Student: The target is a helix-turn-helix transcriptional regulator from Eubacteriales: MDYVDLGRRIRKQRTQRGWTQEALAERVNVSTSFVGHVERGTRKASLETLVSIANVLDVSLDYLLSGSMNSSVIGPMPRGLSTQQRTALKEILTTIQDNLSEWEKDEP

The starting design is an 88-residue minibinder: SAAARRRARYARRARILNRIERLVLEKLSRVPGMPRPRAARRLRRTVNALKQNPGISAALVAFLLTDAVLDILLGLADDDDDDARRRR

Here is the predicted structure of the unmutated complex.
Amino acid sequence: MDYVDLGRRIRKQRTQRGWTQEALAERVNVSTSFVGHVERGTRKASLETLVSIANVLDVSLDYLLSGSMNSSVIGPMPRGLSTQQRTALKEILTTIQDNLSEWEKDEP
Amino acid sequence: SAAARRRARYARRARILNRIERLVLEKLSRVPGMPRPRAARRLRRTVNALKQNPGISAALVAFLLTDAVLDILLGLADDDDDDARRRR
Repeated sequence: MDYVDLGRRIRKQRTQRGWTQEALAERVNVSTSFVGHVERGTRKASLETLVSIANVLDVSLDYLLSGSMNSSVIGPMPRGLSTQQRTALKEILTTIQDNLSEWEKDEP
Repeated sequence: SAAARRRARYARRARILNRIERLVLEKLSRVPGMPRPRAARRLRRTVNALKQNPGISAALVAFLLTDAVLDILLGLADDDDDDARRRR
């Protein structure tokens, strides 16, 4: 996750609306300090809070996270993983993809 | 009815998430030195959050699950959710 890019996108949308950090914090029901940290990328918001931020700013989660999804931050592999951890990660990613095949298959 | 179909879809997606959680934790448990209780707790938090937003795309679900797995493998602390206004 690229928290600096995420925070930059949040700040951009907030400032385009003319809102202070306090105004955004009130609408999301978090502290003003937390908004500041999230915008600077120094704190990790929960998924629930990110959904609330996206809704308040009238943007999709996809927009806010597009920098993280498009940057290929997961490049070939994260530094700091052992060979065994890399092998487990590969198997886990395949497992996730395989089991999500039915996620979008709805409607008769 | 449309409401019944939506409920059924969301229930199916919750079952998909439960299956992913079980299988992913099993594979994480094969990593030497994996602190399974902490890994299970972190994974459960992500799955529970996704269950509360079952309308998101499969691509975003995959991304968020992958992020959680990487946090677990790298041993990163993950909880900075601030809802202090709700405690007042």

Where do they meet?

Tutor: The structures and outcomes here all come from computation, with no experiment to confirm them. Binder helices 1 and 3 lie along a target helix bearing Leu89, Ile92, Leu93, Ile96, Leu100 and Trp103. Helix 3 also covers a second target patch around Leu47, Leu61, Leu65 and Met69, with helix 2 at its edge. Each candidate is compared with its parent, the best design so far.

Student: What does L64F do in helix 3?

Tutor: It ties with the parent in silico and is not kept. Binder Leu64 rests against target Leu47, and the larger ring also reaches Leu50 and Leu65, without a discernible benefit here.

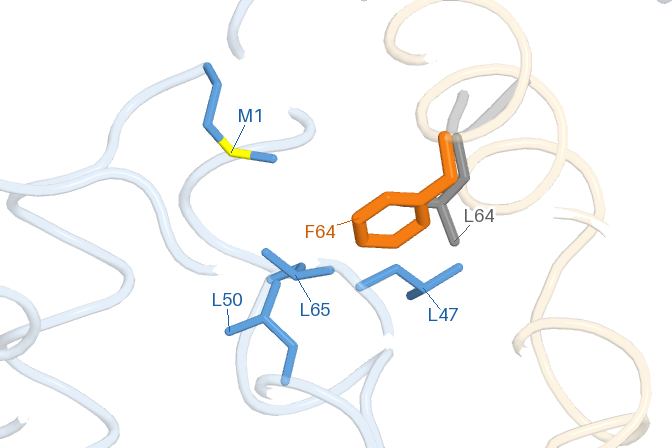
L64F is shown near target Met1, Leu47, Leu50 and Leu65, with the old side chain gray, the new one orange and target residues blue. Dashes in these pictures mark polar contacts in a single prediction; the text counts only contacts that most of the models share.

Student: How about K27Y in helix 1 with A62F in helix 3?

Tutor: The candidate matches the parent, which stays. Tyr27 still lies against target Glu91 and Ile92 but loses the lysine's hydrogen bond to Thr95. Phe62 reaches target Ile74, Leu93, Ile96 and Leu100, where alanine makes little contact. Binder Asp67 also loses its salt bridge to target Lys44, so gains and losses may cancel.

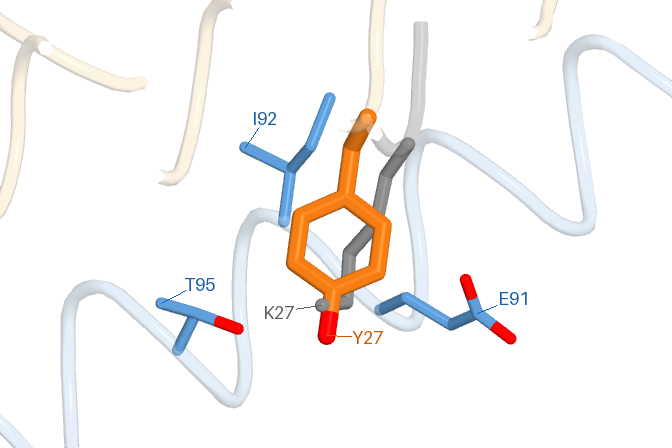
K27Y is shown beside target Glu91, Ile92 and Thr95.

Student: And T66V with L70F, both in helix 3?

Tutor: They make no real difference in silico, and neither is retained. Val66 adds target Ile74 to the existing Leu93 contact, and Phe70 adds Pro78 to Leu89. Meanwhile binder Leu74 loses target Leu81, perhaps offsetting the extra packing.

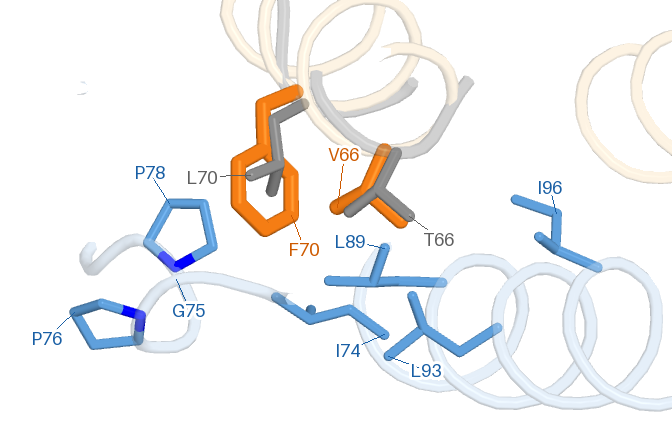
L70F and T66V are shown with target Ile74, Pro78, Leu89 and Leu93.

Student: What happens with R19I and D81N?

Tutor: The result is level with the parent, so both are dropped. In helix 1, Arg19 gives up a hydrogen bond to target Asn99; in helix 3, Asp81 gives up those to target Ser46 and Thr49. Their replacements only graze the target, suggesting that these bonds contribute little.

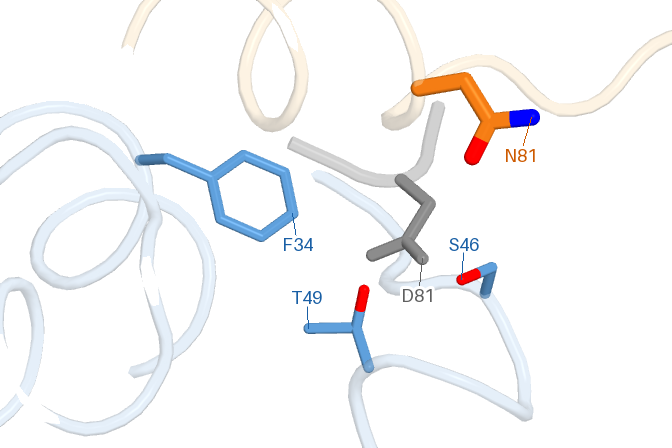
D81N is shown near target Phe34, Ser46 and Thr49.

Student: What about I20W with S57I?

Tutor: This candidate greatly underperforms the parent in silico and is discarded. Ile20 in helix 1 sits against target Asn99 and Leu100, while loop residue Ser57 skims target Trp103 and Glu104. The mutant cannot be placed reliably, so its contacts are unknown. Tryptophan may be too bulky, but either mutation could be responsible.

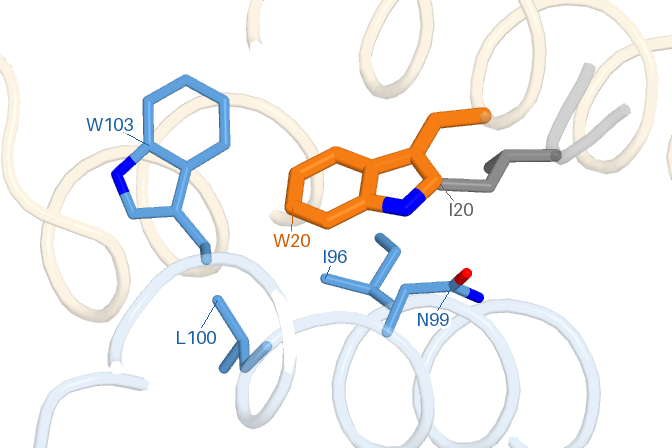
I20W is shown with target Ile96, Asn99, Leu100 and Trp103.

Student: How does R30K in helix 1 fare?

Tutor: About as well as the parent, which keeps Arg30. The arginine forms a salt bridge with target Glu91, whereas lysine finds no lasting partner. That bridge appears dispensable.

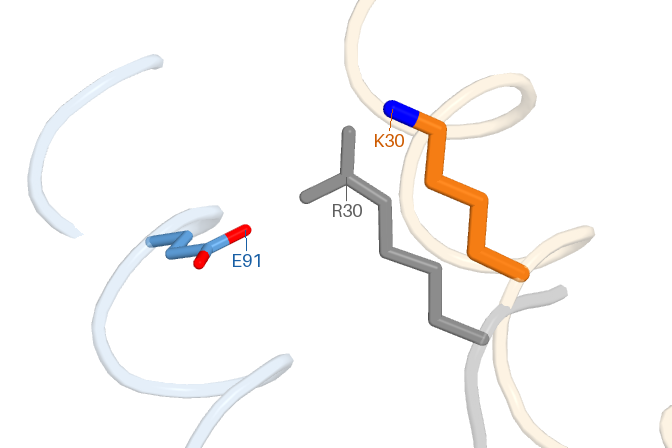
R30K is shown beside target Glu91.

Student: What comes of L60V, F63I, L74K and D83E together in helix 3?

Tutor: The candidate outperforms the parent in silico, and all four carry forward. Val60 keeps target Leu61 and Leu65 and adds Asp62. Ile63 meets the same target residues as phenylalanine: Met1, Ser68 and Met69. Binder Ala59 now reaches Met69 too, so the smaller side chains may let the helix settle closer. Lys74 largely gives up target Leu81, and position 83 has no stable contact either way. This comparison cannot divide the credit.

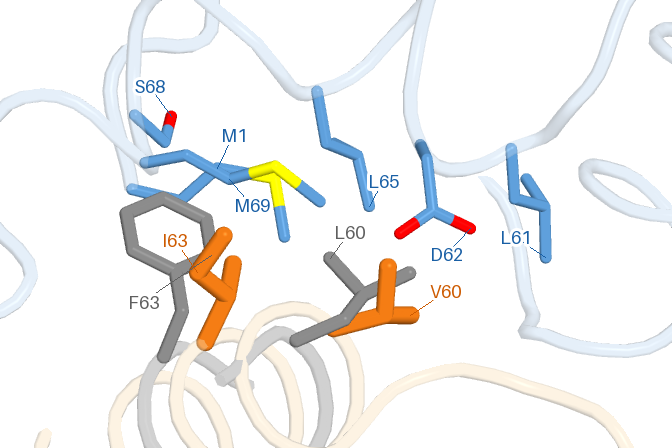
F63I and L60V are shown with target Met1, Leu61, Asp62, Leu65, Ser68 and Met69.

Student: And R85K with R88H, at the binder's C-terminus?

Tutor: Performance is essentially unchanged, and so the parent stands. Lys85 loses the arginine's hydrogen bond to target Asn29, while neither residue at position 88 engages the target consistently. This end seems to matter little.

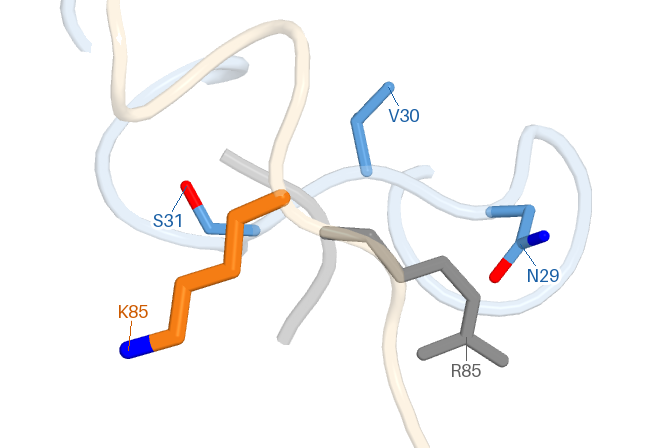
R85K is shown near target Asn29, Val30 and Ser31.

Student: What does Q52R do in helix 2?

Tutor: It outperforms the parent in silico and is kept. Gln52 has no regular partner, but the longer, positive arginine forms a salt bridge with target Glu48. A close approach between binder Arg42 and target Lys44, both positive, also disappears. Better charge pairing is the likely explanation.

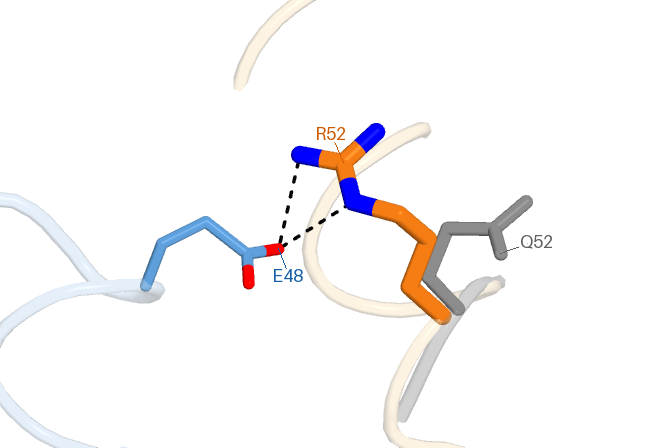
Q52R is shown beside target Glu48.

Student: How about K27L with A58R?

Tutor: The pair draws even with the parent and is set aside. Leu27 touches target Glu91 and Ile92 just as lysine does. At the start of helix 3, Arg58 adds packing against target Leu100 and Glu104 and retains the backbone hydrogen bond to Glu104. That bond needs no particular side chain, which may explain the tolerance.

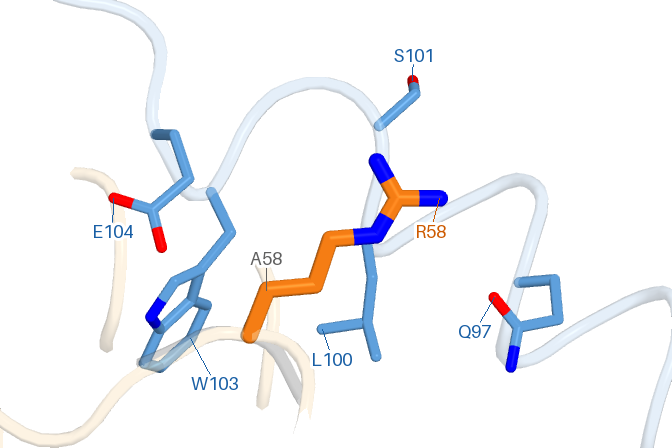
A58R is shown with target Gln97, Leu100, Trp103 and Glu104.

Student: What about L50W in helix 2 with L70Q in helix 3?

Tutor: In silico they underperform the parent, so neither stays. Leu50 brushes target Leu47, whereas Trp50 meets target Trp103. Gln70 keeps target Pro78 and hydrogen-bonds to the backbone of Pro76, but loses the leucine's contact with Leu89. Binder Ala58 also loses its backbone bond to target Glu104. The cost could come from polarity in a hydrophobic spot, from the tryptophan's bulk, or both.

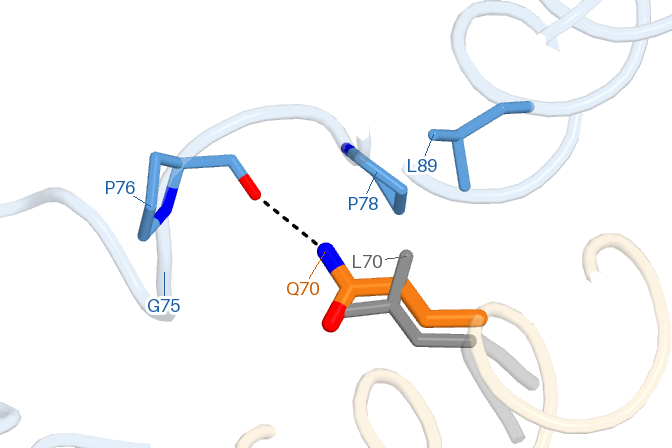
L70Q is shown near target Gly75, Pro76, Pro78 and Leu89.

Student: And R13F with I63D?

Tutor: That candidate underperforms by a wide margin in silico and is rejected. In helix 1, Arg13 lies against target Trp103, hydrogen-bonds to its backbone and forms a salt bridge with Glu104; phenylalanine preserves only the packing. Binder Leu17 and Ile56 lose their Trp103 contacts as well. Asp63 keeps target Met69 but loses Met1 and Ser68, and a charge is probably costly on this largely nonpolar surface. Either change could account for the drop.

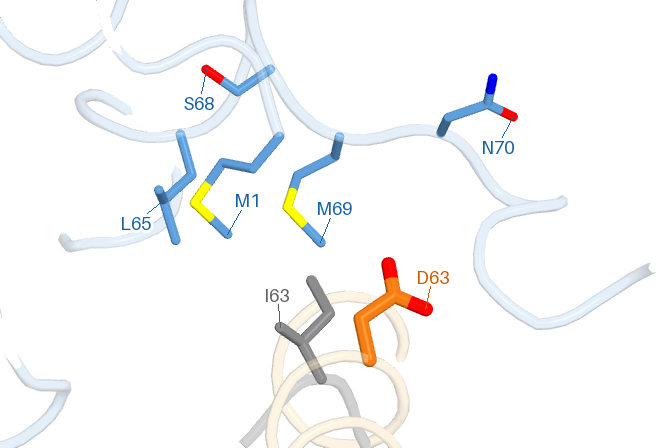
I63D is shown with target Met1, Leu65, Ser68 and Met69.

Student: What happens with V60L alone?

Tutor: It strongly underperforms the parent in silico, so Val60 remains. Leucine keeps target Asp62 and Leu65 and even adds Met69, but binder Ser57 loses its hydrogen bond to target Asp62. The longer side chain may displace the neighboring loop. This isolated reversal suggests that L60V contributes to the earlier four-mutation gain.

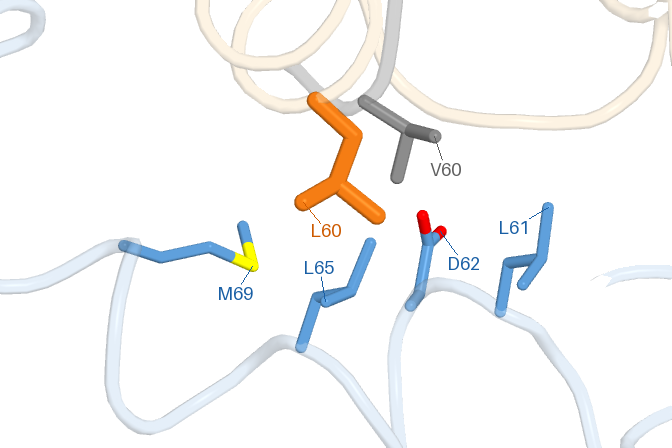
V60L is shown among target Leu61, Asp62, Leu65 and Met69.

Student: How do N53H and I56L fare, in the loop before helix 3?

Tutor: Together they outperform the parent in silico, and both are adopted. Asn53 only skirts target Leu47, Glu48 and Val51, while histidine presses against them and hydrogen-bonds to Glu48. Leu56 preserves the backbone bond to target Trp103 and adds packing with Leu47 and Leu61. The loop seems to fit more snugly, though neither mutation is tested alone.

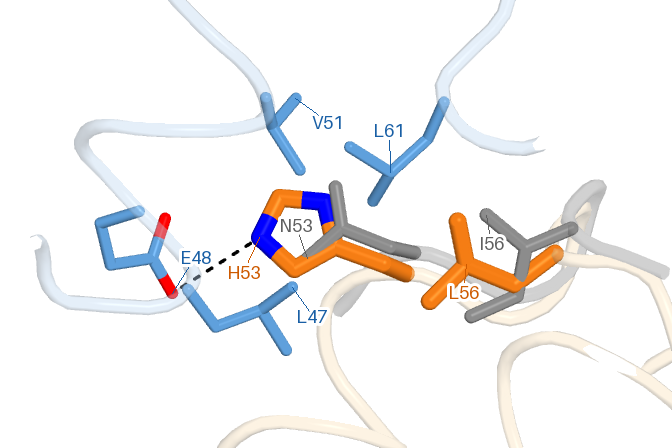
N53H and I56L are shown with target Leu47, Glu48, Val51 and Leu61.

Student: What about I20Y and R30E in helix 1?

Tutor: This candidate underperforms in silico, leaving the parent in place. Tyr20 gains a hydrogen bond to the backbone of target Ile96 but loses the isoleucine's contact with Leu100, which binder Val61 also loses. Glu30 puts a negative charge near target Glu91, which Arg30 hardly contacts in this parent. Disturbed packing and repulsion are both plausible causes.

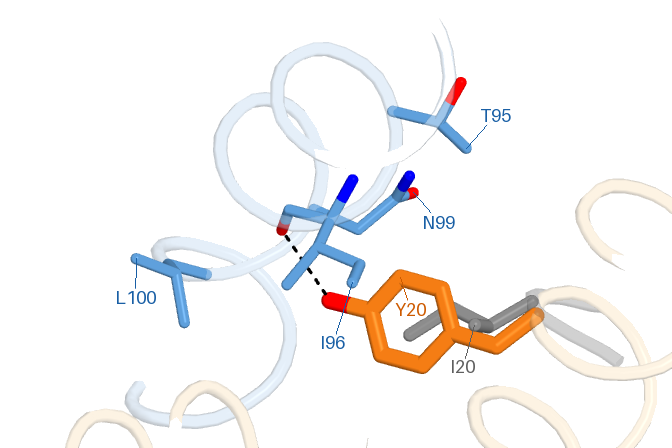
I20Y is shown near target Thr95, Ile96, Asn99 and Leu100.

Student: And A62E with L64F in helix 3?

Tutor: The combination outperforms the parent in silico and replaces it. Where Ala62 scarcely reaches the target, Glu62 hydrogen-bonds to target Gln97 and lies against Leu100. Phe64 extends the contact with target Leu47 to Met1, Leu50 and Leu65. L64F alone is neutral in the starting design, which hints at a role for Glu62, but the parent has changed, so the credit stays with the pair.

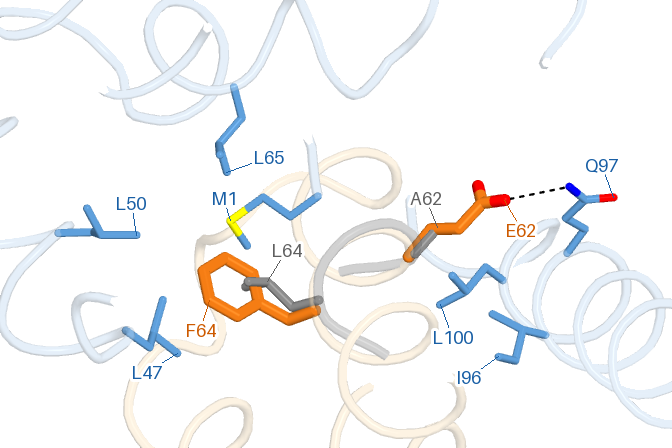
L64F and A62E are shown with target Met1, Leu47, Leu50, Leu65, Gln97 and Leu100.

Student: What does D79P do, late in helix 3?

Tutor: It performs on a par with the parent and is not taken up. Neither residue holds a contact with the target. Proline usually disrupts helices, so regular structure here may be unimportant to the interface.

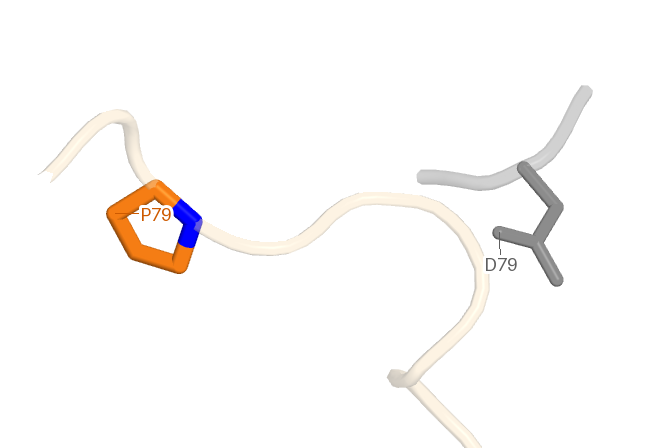
D79P is shown with the old binder laid onto the new pose and no target residue close enough to draw.

Student: How about R9L, R13Q, V61I and F64Y?

Tutor: The set underperforms the parent in silico and is not kept. In helix 1, Leu9 loses the salt bridge to target Asp106 and Gln13 loses the one to Glu104, though it preserves the Trp103 contacts. In helix 3, Ile61 meets target Leu100 and Trp103 as valine does, while the more polar Tyr64 loses target Leu50 and Leu65. Lost charge pairs and poorer packing may both contribute.

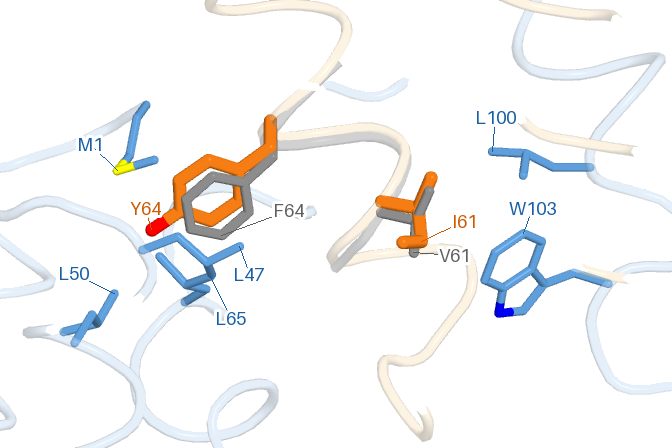
F64Y and V61I are shown with target Met1, Leu47, Leu50, Leu65, Leu100 and Trp103.

Student: Which design is best overall?

Tutor: The one carrying Q52R, N53H, I56L, L60V, A62E, F63I, L64F, L74K and D83E. It far outperforms the starting design in silico, and its interface is predicted with confidence. Its sequence is: SAAARRRARYARRARILNRIERLVLEKLSRVPGMPRPRAARRLRRTVNALKRHPGLSAAVVEIFLTDAVLDILKGLADDDDDEARRRR

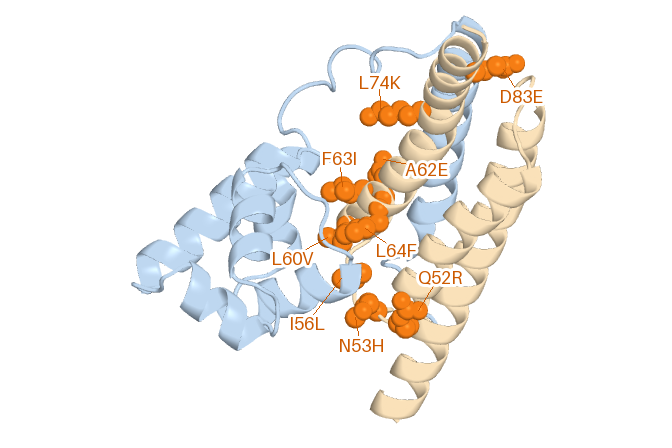
The whole final complex is shown with the target pale blue, the binder pale orange and side chains that differ from the start as orange spheres.

Student: So what does this target want from a binder?

Tutor: The predictions favor hydrophobic side chains sized to fit. The clearest case is binder position 60, where valine suits the surface around target Leu65 much better than leucine. Binder Leu56, Ile63 and Phe64 complete that patch, though their gains come only in combinations. Binder Ile20, Val61 and Leu70 cover the target helix from Leu89 to Trp103.

Around this core, the predictions favor matched polar partners, most directly binder Arg52 opposite target Glu48. With less isolated evidence, they favor binder His53 at the same glutamate, Glu62 at target Gln97, and Arg9 and Arg13 at target Asp106 and Glu104.

Judging from combined mutations, they argue against large aromatics at binder positions 20 and 50, acids at 30 and 63, a polar residue at 70, and removing the arginines at 9 and 13. Changes in the binder's tail make little difference, and extra contacts from a bigger side chain do not by themselves improve predicted binding.